An antibody Fv against an Aeromonas caviae HPt domain-containing protein

The surface this antibody covers on the HPt domain-containing protein of Aeromonas caviae is built from short helices and their connecting loops, with leucine and phenylalanine side chains lying among acidic ones. All structures and binding outcomes described here are computed, and none has been checked by experiment.

Target sequence: MAGSLSLTDVARISAELNEAIEQGGDTSQLIAPFLEALERAQHSIDTYAGREPGAVSSPLAQEGAREVCLHALHQALVSEELDLIEPALSQARSHLPCELVSEISAALELFDIPFATRKLEDYLEDREEPAP

Starting Fv: VH: EVQLQQSGPELVQPGASVKISCKTSGYTLTSYGIHWVKQSHGKSLEWIGGIDMKYGKTSYKQSFKDKATLTVDKSSSTAYMELNSLTSEDSAVYYCATNMFDYWGQGTLVTVSA VL: DILLTQSPAILSVSPGERVSFSCRASQSISSLLHWFQQRINGSPRLLIEYASRSASGIPSRFSGSGSGTDFTLTINSVESEDIADYYCQQVFNGQATFGSGTKLEIK

The predicted pose of the binder on its target:
Amino acid sequence: MAGSLSLTDVARISAELNEAIEQGGDTSQLIAPFLEALERAQHSIDTYAGREPGAVSSPLAQEGAREVCLHALHQALVSEELDLIEPALSQARSHLPCELVSEISAALELFDIPFATRKLEDYLEDREEPAP
Amino acid sequence: EVQLQQSGPELVQPGASVKISCKTSGYTLTSYGIHWVKQSHGKSLEWIGGIDMKYGKTSYKQSFKDKATLTVDKSSSTAYMELNSLTSEDSAVYYCATNMFDYWGQGTLVTVSA
Amino acid sequence: DILLTQSPAILSVSPGERVSFSCRASQSISSLLHWFQQRINGSPRLLIEYASRSASGIPSRFSGSGSGTDFTLTINSVESEDIADYYCQQVFNGQATFGSGTKLEIK
């Protein structure tokens, strides 16, 4: 329950960030709220897992957490704000293949945000099962 | 129309320092980086390091950490590389390039003469 | 450090021939390798990014392939304007390392 509420905050802030990007608005005011939401979500997940590991493992709650973390990472990459990207990647790391995380991290260390964005987008599209 | 314009050639004495500029224009990305590359006469290209134009965050090849210092001036969209304690081994053409290595400056020849 | 070995040092071919450039990494670098052309007195020009992705404005006769440790740049029909040095570059470990280069000559 607490973990779900914290992930709802991440989803809300990500939607506000996406709206600001689409309208050409200033995203700088959203950095601190975004980072705080990610910290709260990580703390809630860790705390809940420590108290009742089996109960936290519900398939639906885990899929919700994965989708929110991946969406937040995508929004951070699209914003091109390095201060958003690093914590979003940290939260999404466990939901991505190791090789993909390595490729994204290497690109970001050399400032190639467009490539990192394309790699994530390709992964998300393949995951959605294209029509045969 | 991205363009990178580098400062002109430098003739310097051993032990001196030199500061090379790379002015960018036509770039539309919110955050981008500039890489620096060395090419000694008749030799391959050697990556020195890179710098983020928005935040000034740097990444260096380990062998250049004590040789090169990368800085930016955001107001003029200009990246700089300072090379210190110059020796004849530092004589080379130095290039700047964008973060995806898709746009390059014209090169700056540095000659260290005894 | 990741070492990139390009072979041979010099390729000499006739116009219209297919040519391949070899680049081998001392360890797996996934597909994090770029290819560059440098004509005499020119700046490097990006041809292929991330092993196989053609850079903007690059003629279709250029293609790249490989992953892991073995990478190939191919020109399927060499033209006189392709006289240049060709370099591979790895971008795997948050560093960028160039190979030793291969010079292309046209007979």

Numbering runs sequentially along each chain, not by an antibody scheme. Binder residues are marked heavy-chain or light-chain, and all others belong to the target.

At the outset, heavy-chain His35, Trp47 and Asn99 and light-chain Val91 gather around the target's Leu110 and Phe111. Heavy-chain CDR-H2 faces Glu81 and Leu82, while the light chain covers Phe115. Each step alters the template, the best design so far, which is initially the starting Fv.

After heavy-chain K57F with light-chain S30Y and Y50M, the binder is predicted to bind far more loosely. In the template, light-chain Tyr50 hydrogen-bonds to Asp112 and rests on Phe115, and light-chain Ser30 hydrogen-bonds to Glu99 and Glu103. Methionine has neither ring nor hydroxyl, which may matter, but the variant cannot be placed reliably, so its contacts are unknown.

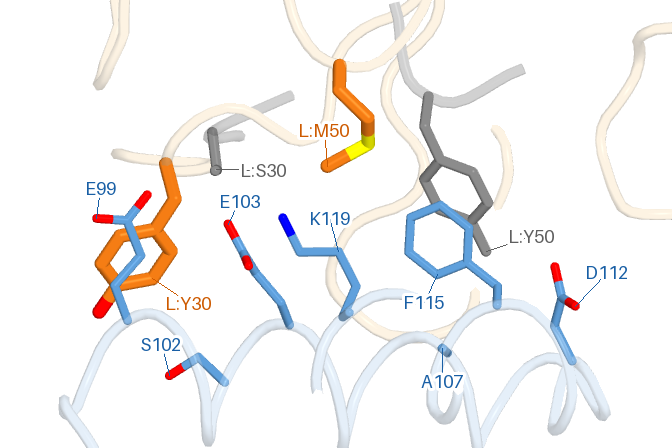
Light-chain S30Y and Y50M near Glu99, Glu103, Asp112 and Phe115, with old side chains gray, new ones orange and target residues blue. Each close-up shows one of several predicted models, with close polar atoms joined by dashes; the description keeps to bonds found in a majority of the models.

The next step combines heavy-chain T30S with light-chain S30N and R53K, and the predicted hold is neither tighter nor looser. Heavy-chain Ser30 gains a hydrogen bond to Glu80, while light-chain Asn30 keeps the bond to Glu103 but not Glu99. Light-chain Lys53 gives up both the arginine's packing on Arg118 and its like-charge clash there. Gains and losses may cancel, and the template stays.

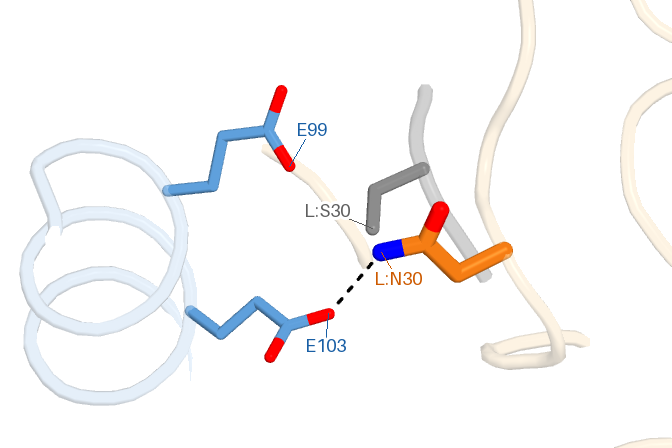
Light-chain S30N beside Glu99 and Glu103.

The variant with heavy-chain K54R and Y55S and light-chain S31R is predicted to bind more avidly than the template. Heavy-chain Arg54 preserves the salt bridge to Glu81 and adds packing against it. Heavy-chain Ser55 loses the tyrosine's hold on Glu81 and Leu82, and light-chain Arg31 makes no lasting contact. Elsewhere, heavy-chain Lys57 gains a salt bridge to Asp83 and heavy-chain Ser59 a hydrogen bond to the Glu109 backbone, while light-chain Ser30 loses its bonds. A closer fit of CDR-H2 to the acidic patch may explain the gain. All three changes enter the template.

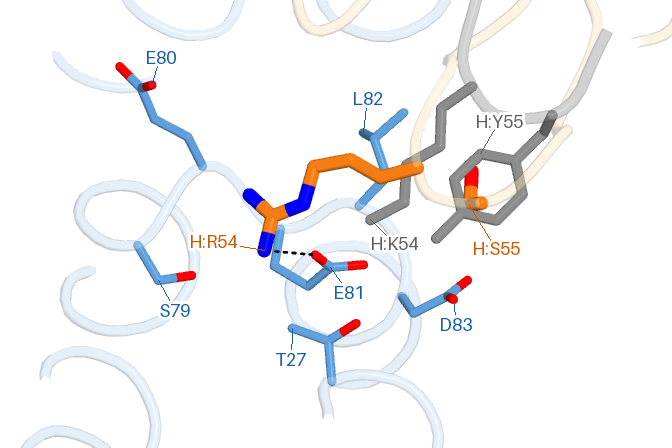
Heavy-chain K54R and Y55S near Glu81, Leu82 and Asp83.

It seems that the variant with heavy-chain D52N and M100P and light-chain R53S, as modelled, binds about as strongly as the template. Heavy-chain Asn52 lies against Leu82 and Phe111 as the aspartate does, suggesting that shape matters more than charge there. Heavy-chain Pro100 only grazes Asp112, which heavy-chain Asn99 now contacts, and light-chain position 53 is out of contact either way. The bridge to Asp83 lapses without evident cost. These changes are not kept.

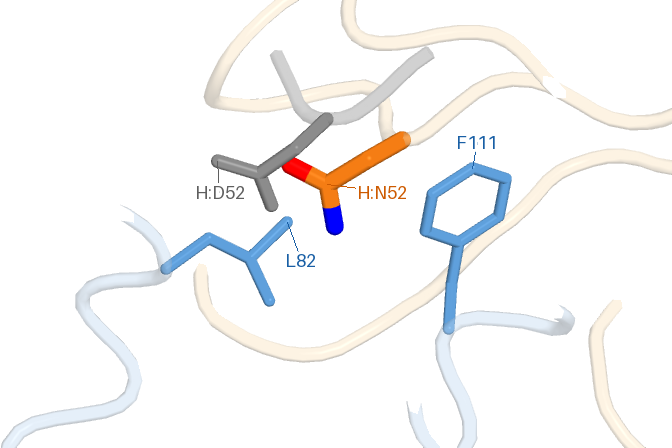
Heavy-chain D52N against Leu82 and Phe111.

In this binder, heavy-chain G50N, D52P and R54H together are predicted to reduce binding sharply. No dependable model of the complex emerges. Histidine, shorter and mostly neutral, is probably a poor substitute for arginine opposite Glu81. Asparagine may also crowd Phe111, which heavy-chain Gly50 just reaches, and proline may distort the loop.

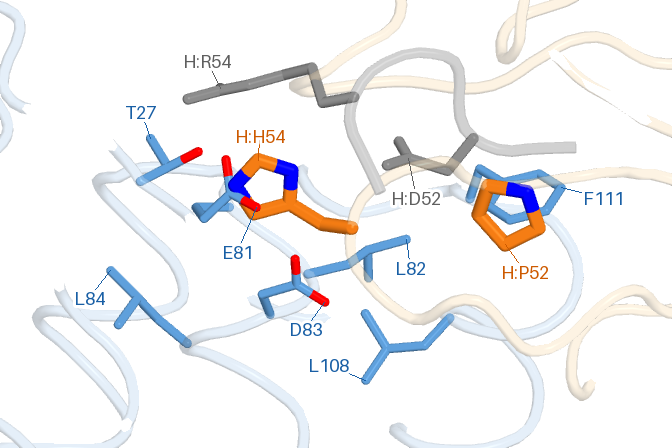
Heavy-chain R54H and D52P laid onto the template's pose, near Glu81, Leu82 and Phe111.

With heavy-chain D52N and S59L and light-chain V91D in place, the binder appears to fall far short of the template in computed binding. Its pose is uncertain, but D52N is tolerated in an earlier combination, so suspicion falls on the other two. Leucine cannot make the hydroxyl bond that heavy-chain Ser59 offers the Glu109 backbone, and light-chain Asp91 would set a charge against the nonpolar Leu110.

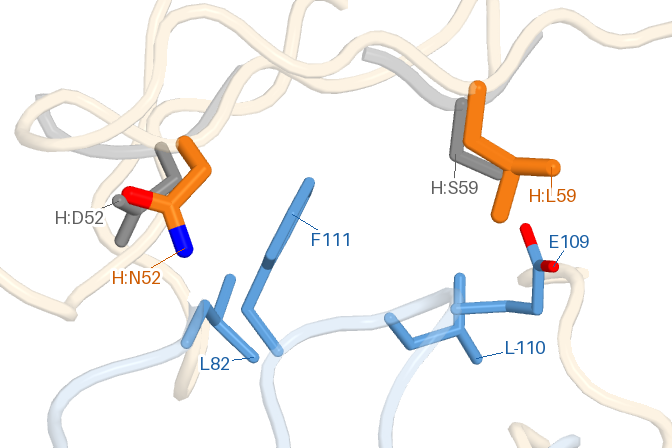
Heavy-chain D52N and S59L laid onto the template's pose, near Leu82, Glu109 and Phe111.

After heavy-chain Y32F and R54P with light-chain G94R, binding is expected to be much looser. Heavy-chain Tyr32 has no stable contact to lose, but proline removes the charge that pairs with Glu81. Light-chain Gly94 skims Ala106, Glu109 and Leu110, where arginine may not fit. Without a trustworthy pose, either explanation remains conjecture.

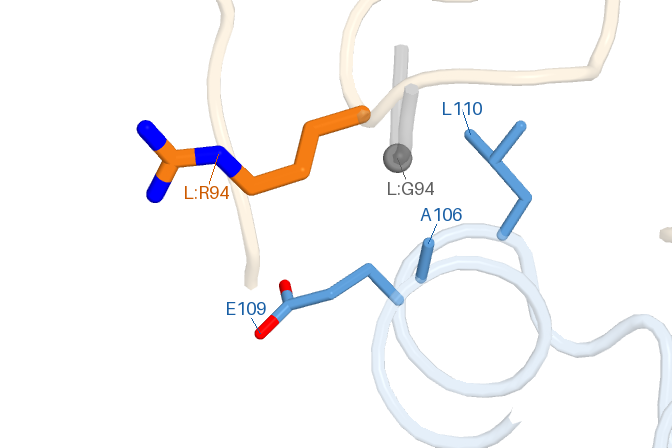
Light-chain G94R laid onto the template's pose, beside Ala106, Glu109 and Leu110.

Another step joins heavy-chain G50N and D52S to light-chain N93Q and G94S, and the computed hold is far looser. The variant finds no convincing placement. Both glycines lie at the target's surface, so added side chains may push the partners apart. Heavy-chain Ser52 also offers less surface to Leu82 and Phe111, while light-chain Asn93 has only a glancing contact with Ala106 to lose.

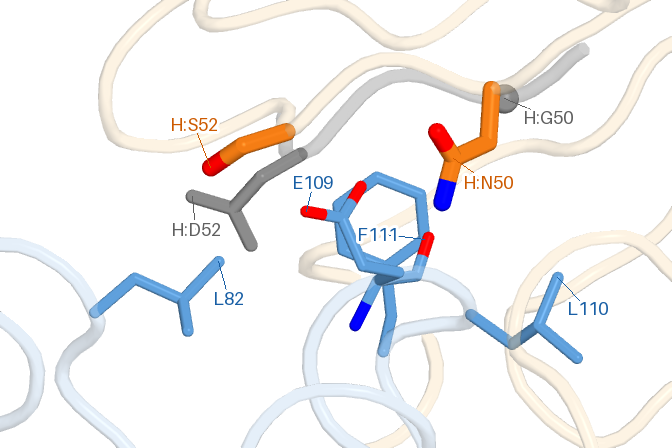
Heavy-chain D52S and G50N laid onto the template's pose, near Leu82, Leu110 and Phe111.

The heavy-chain R54H, K57N and S59L variant is expected to bind much less avidly than the template. Its contacts cannot be established, but the changes remove the side chains behind the salt bridges to Glu81, Asp83 and Glu86 and the bond to Glu109. CDR-H2 probably no longer complements this acidic edge.

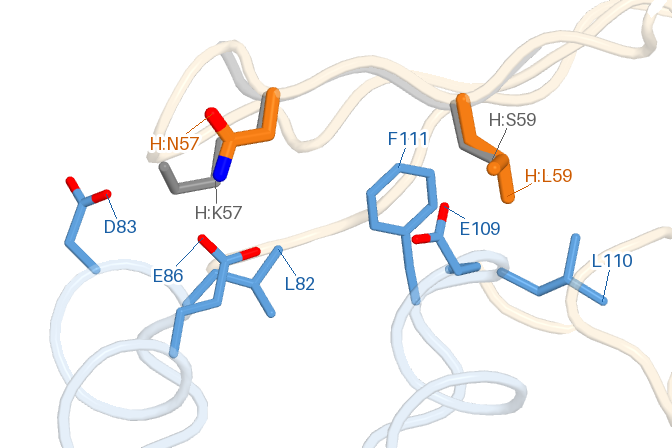
Heavy-chain K57N and S59L laid onto the template's pose, near Asp83, Glu86 and Glu109.

It seems that heavy-chain D52G, S55A and S59R with light-chain L32V make the modelled binding far weaker. Heavy-chain Arg59 forms a salt bridge with Glu109, replacing the serine's backbone bond and its contact with Phe111. Heavy-chain Gly52 leaves Leu82 and scarcely meets Phe111, heavy-chain Ala55 touches nothing steadily, and light-chain Val32 falls short of Phe115. The bridge to Asp83 also goes. A new charge pair apparently cannot repay these losses.

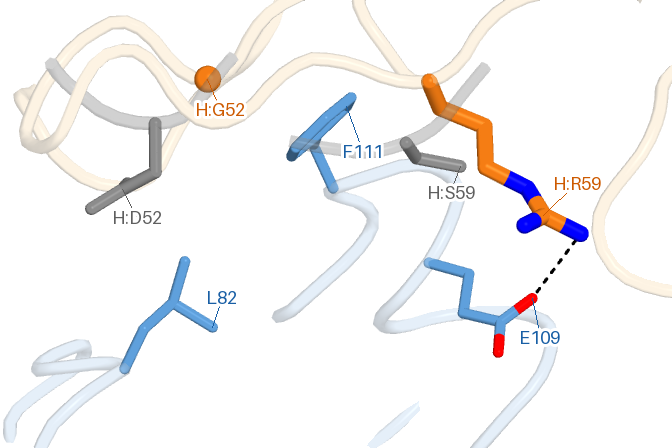
Heavy-chain S59R and D52G near Leu82, Glu109 and Phe111.

In this binder, heavy-chain S59D with light-chain Y50L and G94A greatly reduces predicted binding. The model settles on no clear arrangement. Heavy-chain Asp59 would face Glu109 with a like charge, light-chain Leu50 cannot hydrogen-bond to Asp112, and light-chain Ala94 adds a methyl group where room may be scarce.

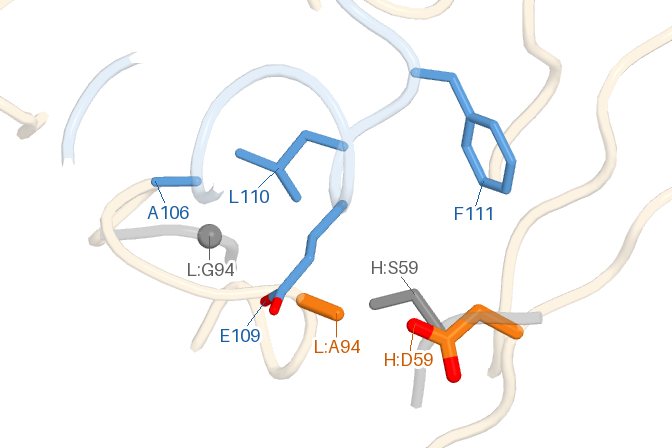
Heavy-chain S59D and light-chain G94A near Ala106, Glu109, Leu110 and Phe111.

With heavy-chain S55Y, S59A and M100I and light-chain Y50F in place, the binder is predicted to underperform the template badly. Here too the pose is unresolved. S59A and Y50F each delete a hydroxyl, at positions bonded to Glu109 and Asp112 respectively, so those bonds may be important. The restored heavy-chain Tyr55, or the branched heavy-chain Ile100 beside Asp112, could also contribute.

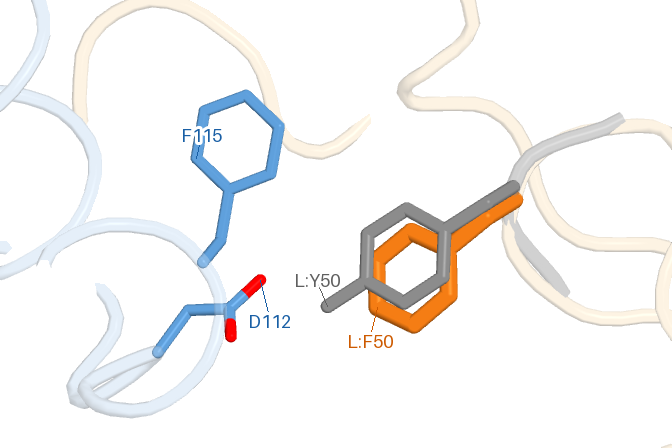
Light-chain Y50F laid onto the template's pose, beside Asp112 and Phe115.

After heavy-chain G50W with light-chain V91A, G94A and Q95W, the binder is expected to bind far more loosely. All four positions border Leu110 or Phe111. Two tryptophans probably overfill the space that receives those side chains, although no reliable complex is available to show it.

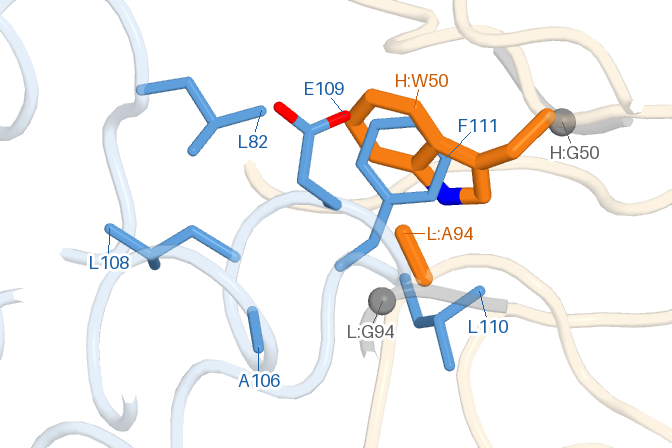
Heavy-chain G50W and light-chain G94A laid onto the template's pose, around Leu110 and Phe111.

The following step brings heavy-chain S55R, K57N and M100G with light-chain L32Y, and the modelled hold is much looser. Heavy-chain Arg55 bridges to Asp83 and lies on Leu82, and light-chain Tyr32 adds a hydrogen bond to Glu103 while still meeting Phe115. However, heavy-chain Asn57 loses the lysine's bridges to Asp83 and Glu86, heavy-chain Gly100 leaves Asp112, and heavy-chain Ser59 loses its backbone bond. The new contacts seem worth less than the old.

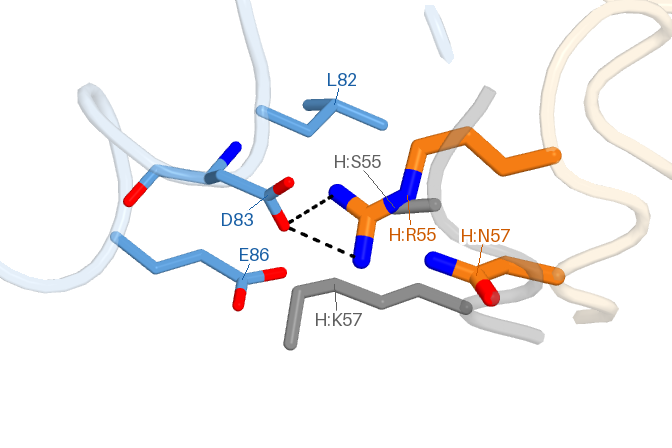
Heavy-chain K57N and S55R near Leu82, Asp83 and Glu86.

The variant with heavy-chain Y32S and N99A and light-chain S30E and V91G is predicted to bind more avidly than the template. Light-chain Glu30 gains a salt bridge to Lys119, despite sitting near the like-charged Glu103. Heavy-chain Ala99 gives up a hydrogen bond to the Phe111 backbone, and heavy-chain position 32 remains out of contact. Light-chain Gly91 only brushes Leu110, but light-chain Ala96 now packs against it. Smaller side chains may let Leu110 seat differently, though no single change can be credited. All four are carried forward.

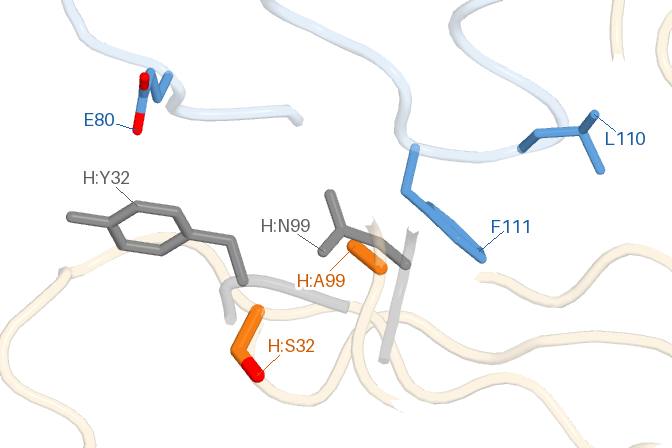
Heavy-chain N99A and Y32S, shown with Glu80, Leu110 and Phe111.

This design is the best overall. It carries heavy-chain Y32S, K54R, Y55S and N99A and light-chain S30E, S31R and V91G. Its predicted binding is far better than that of the starting Fv, with moderate confidence in the interface.

Final Fv: VH: EVQLQQSGPELVQPGASVKISCKTSGYTLTSSGIHWVKQSHGKSLEWIGGIDMRSGKTSYKQSFKDKATLTVDKSSSTAYMELNSLTSEDSAVYYCATAMFDYWGQGTLVTVSA VL: DILLTQSPAILSVSPGERVSFSCRASQSIERLLHWFQQRINGSPRLLIEYASRSASGIPSRFSGSGSGTDFTLTINSVESEDIADYYCQQGFNGQATFGSGTKLEIK

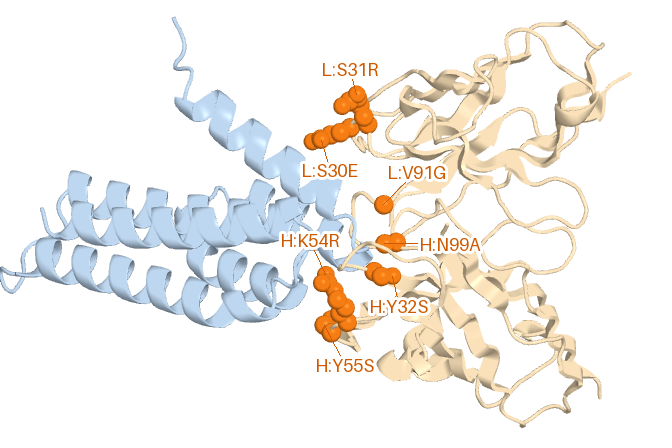
The whole final complex, with the target pale blue, the binder pale orange and side chains that differ from the start as orange spheres.

The predictions favor a binder that makes room for Leu110 and Phe111 and lines that space with heavy-chain His35, Trp47 and an aspartate-sized residue at 52, together with light-chain Ala96. Along the acidic edge, they favor heavy-chain Arg54 opposite Glu81, Lys57 opposite Glu86 and the small hydroxyl of Ser59 at Glu109. Phe115 is best covered by light-chain Leu32, Tyr50 and Phe92, with the tyrosine bonded to Asp112, heavy-chain Met100 packed alongside and light-chain Glu30 reaching Lys119.

The changes to avoid are those that add bulk at heavy-chain Gly50 or light-chain Gly94, put a charge against Leu110, remove the positive charges of CDR-H2, or replace heavy-chain Ser59 or light-chain Tyr50. Each appears only in variants predicted to bind far more weakly, but always alongside other changes, so its individual cost is an inference.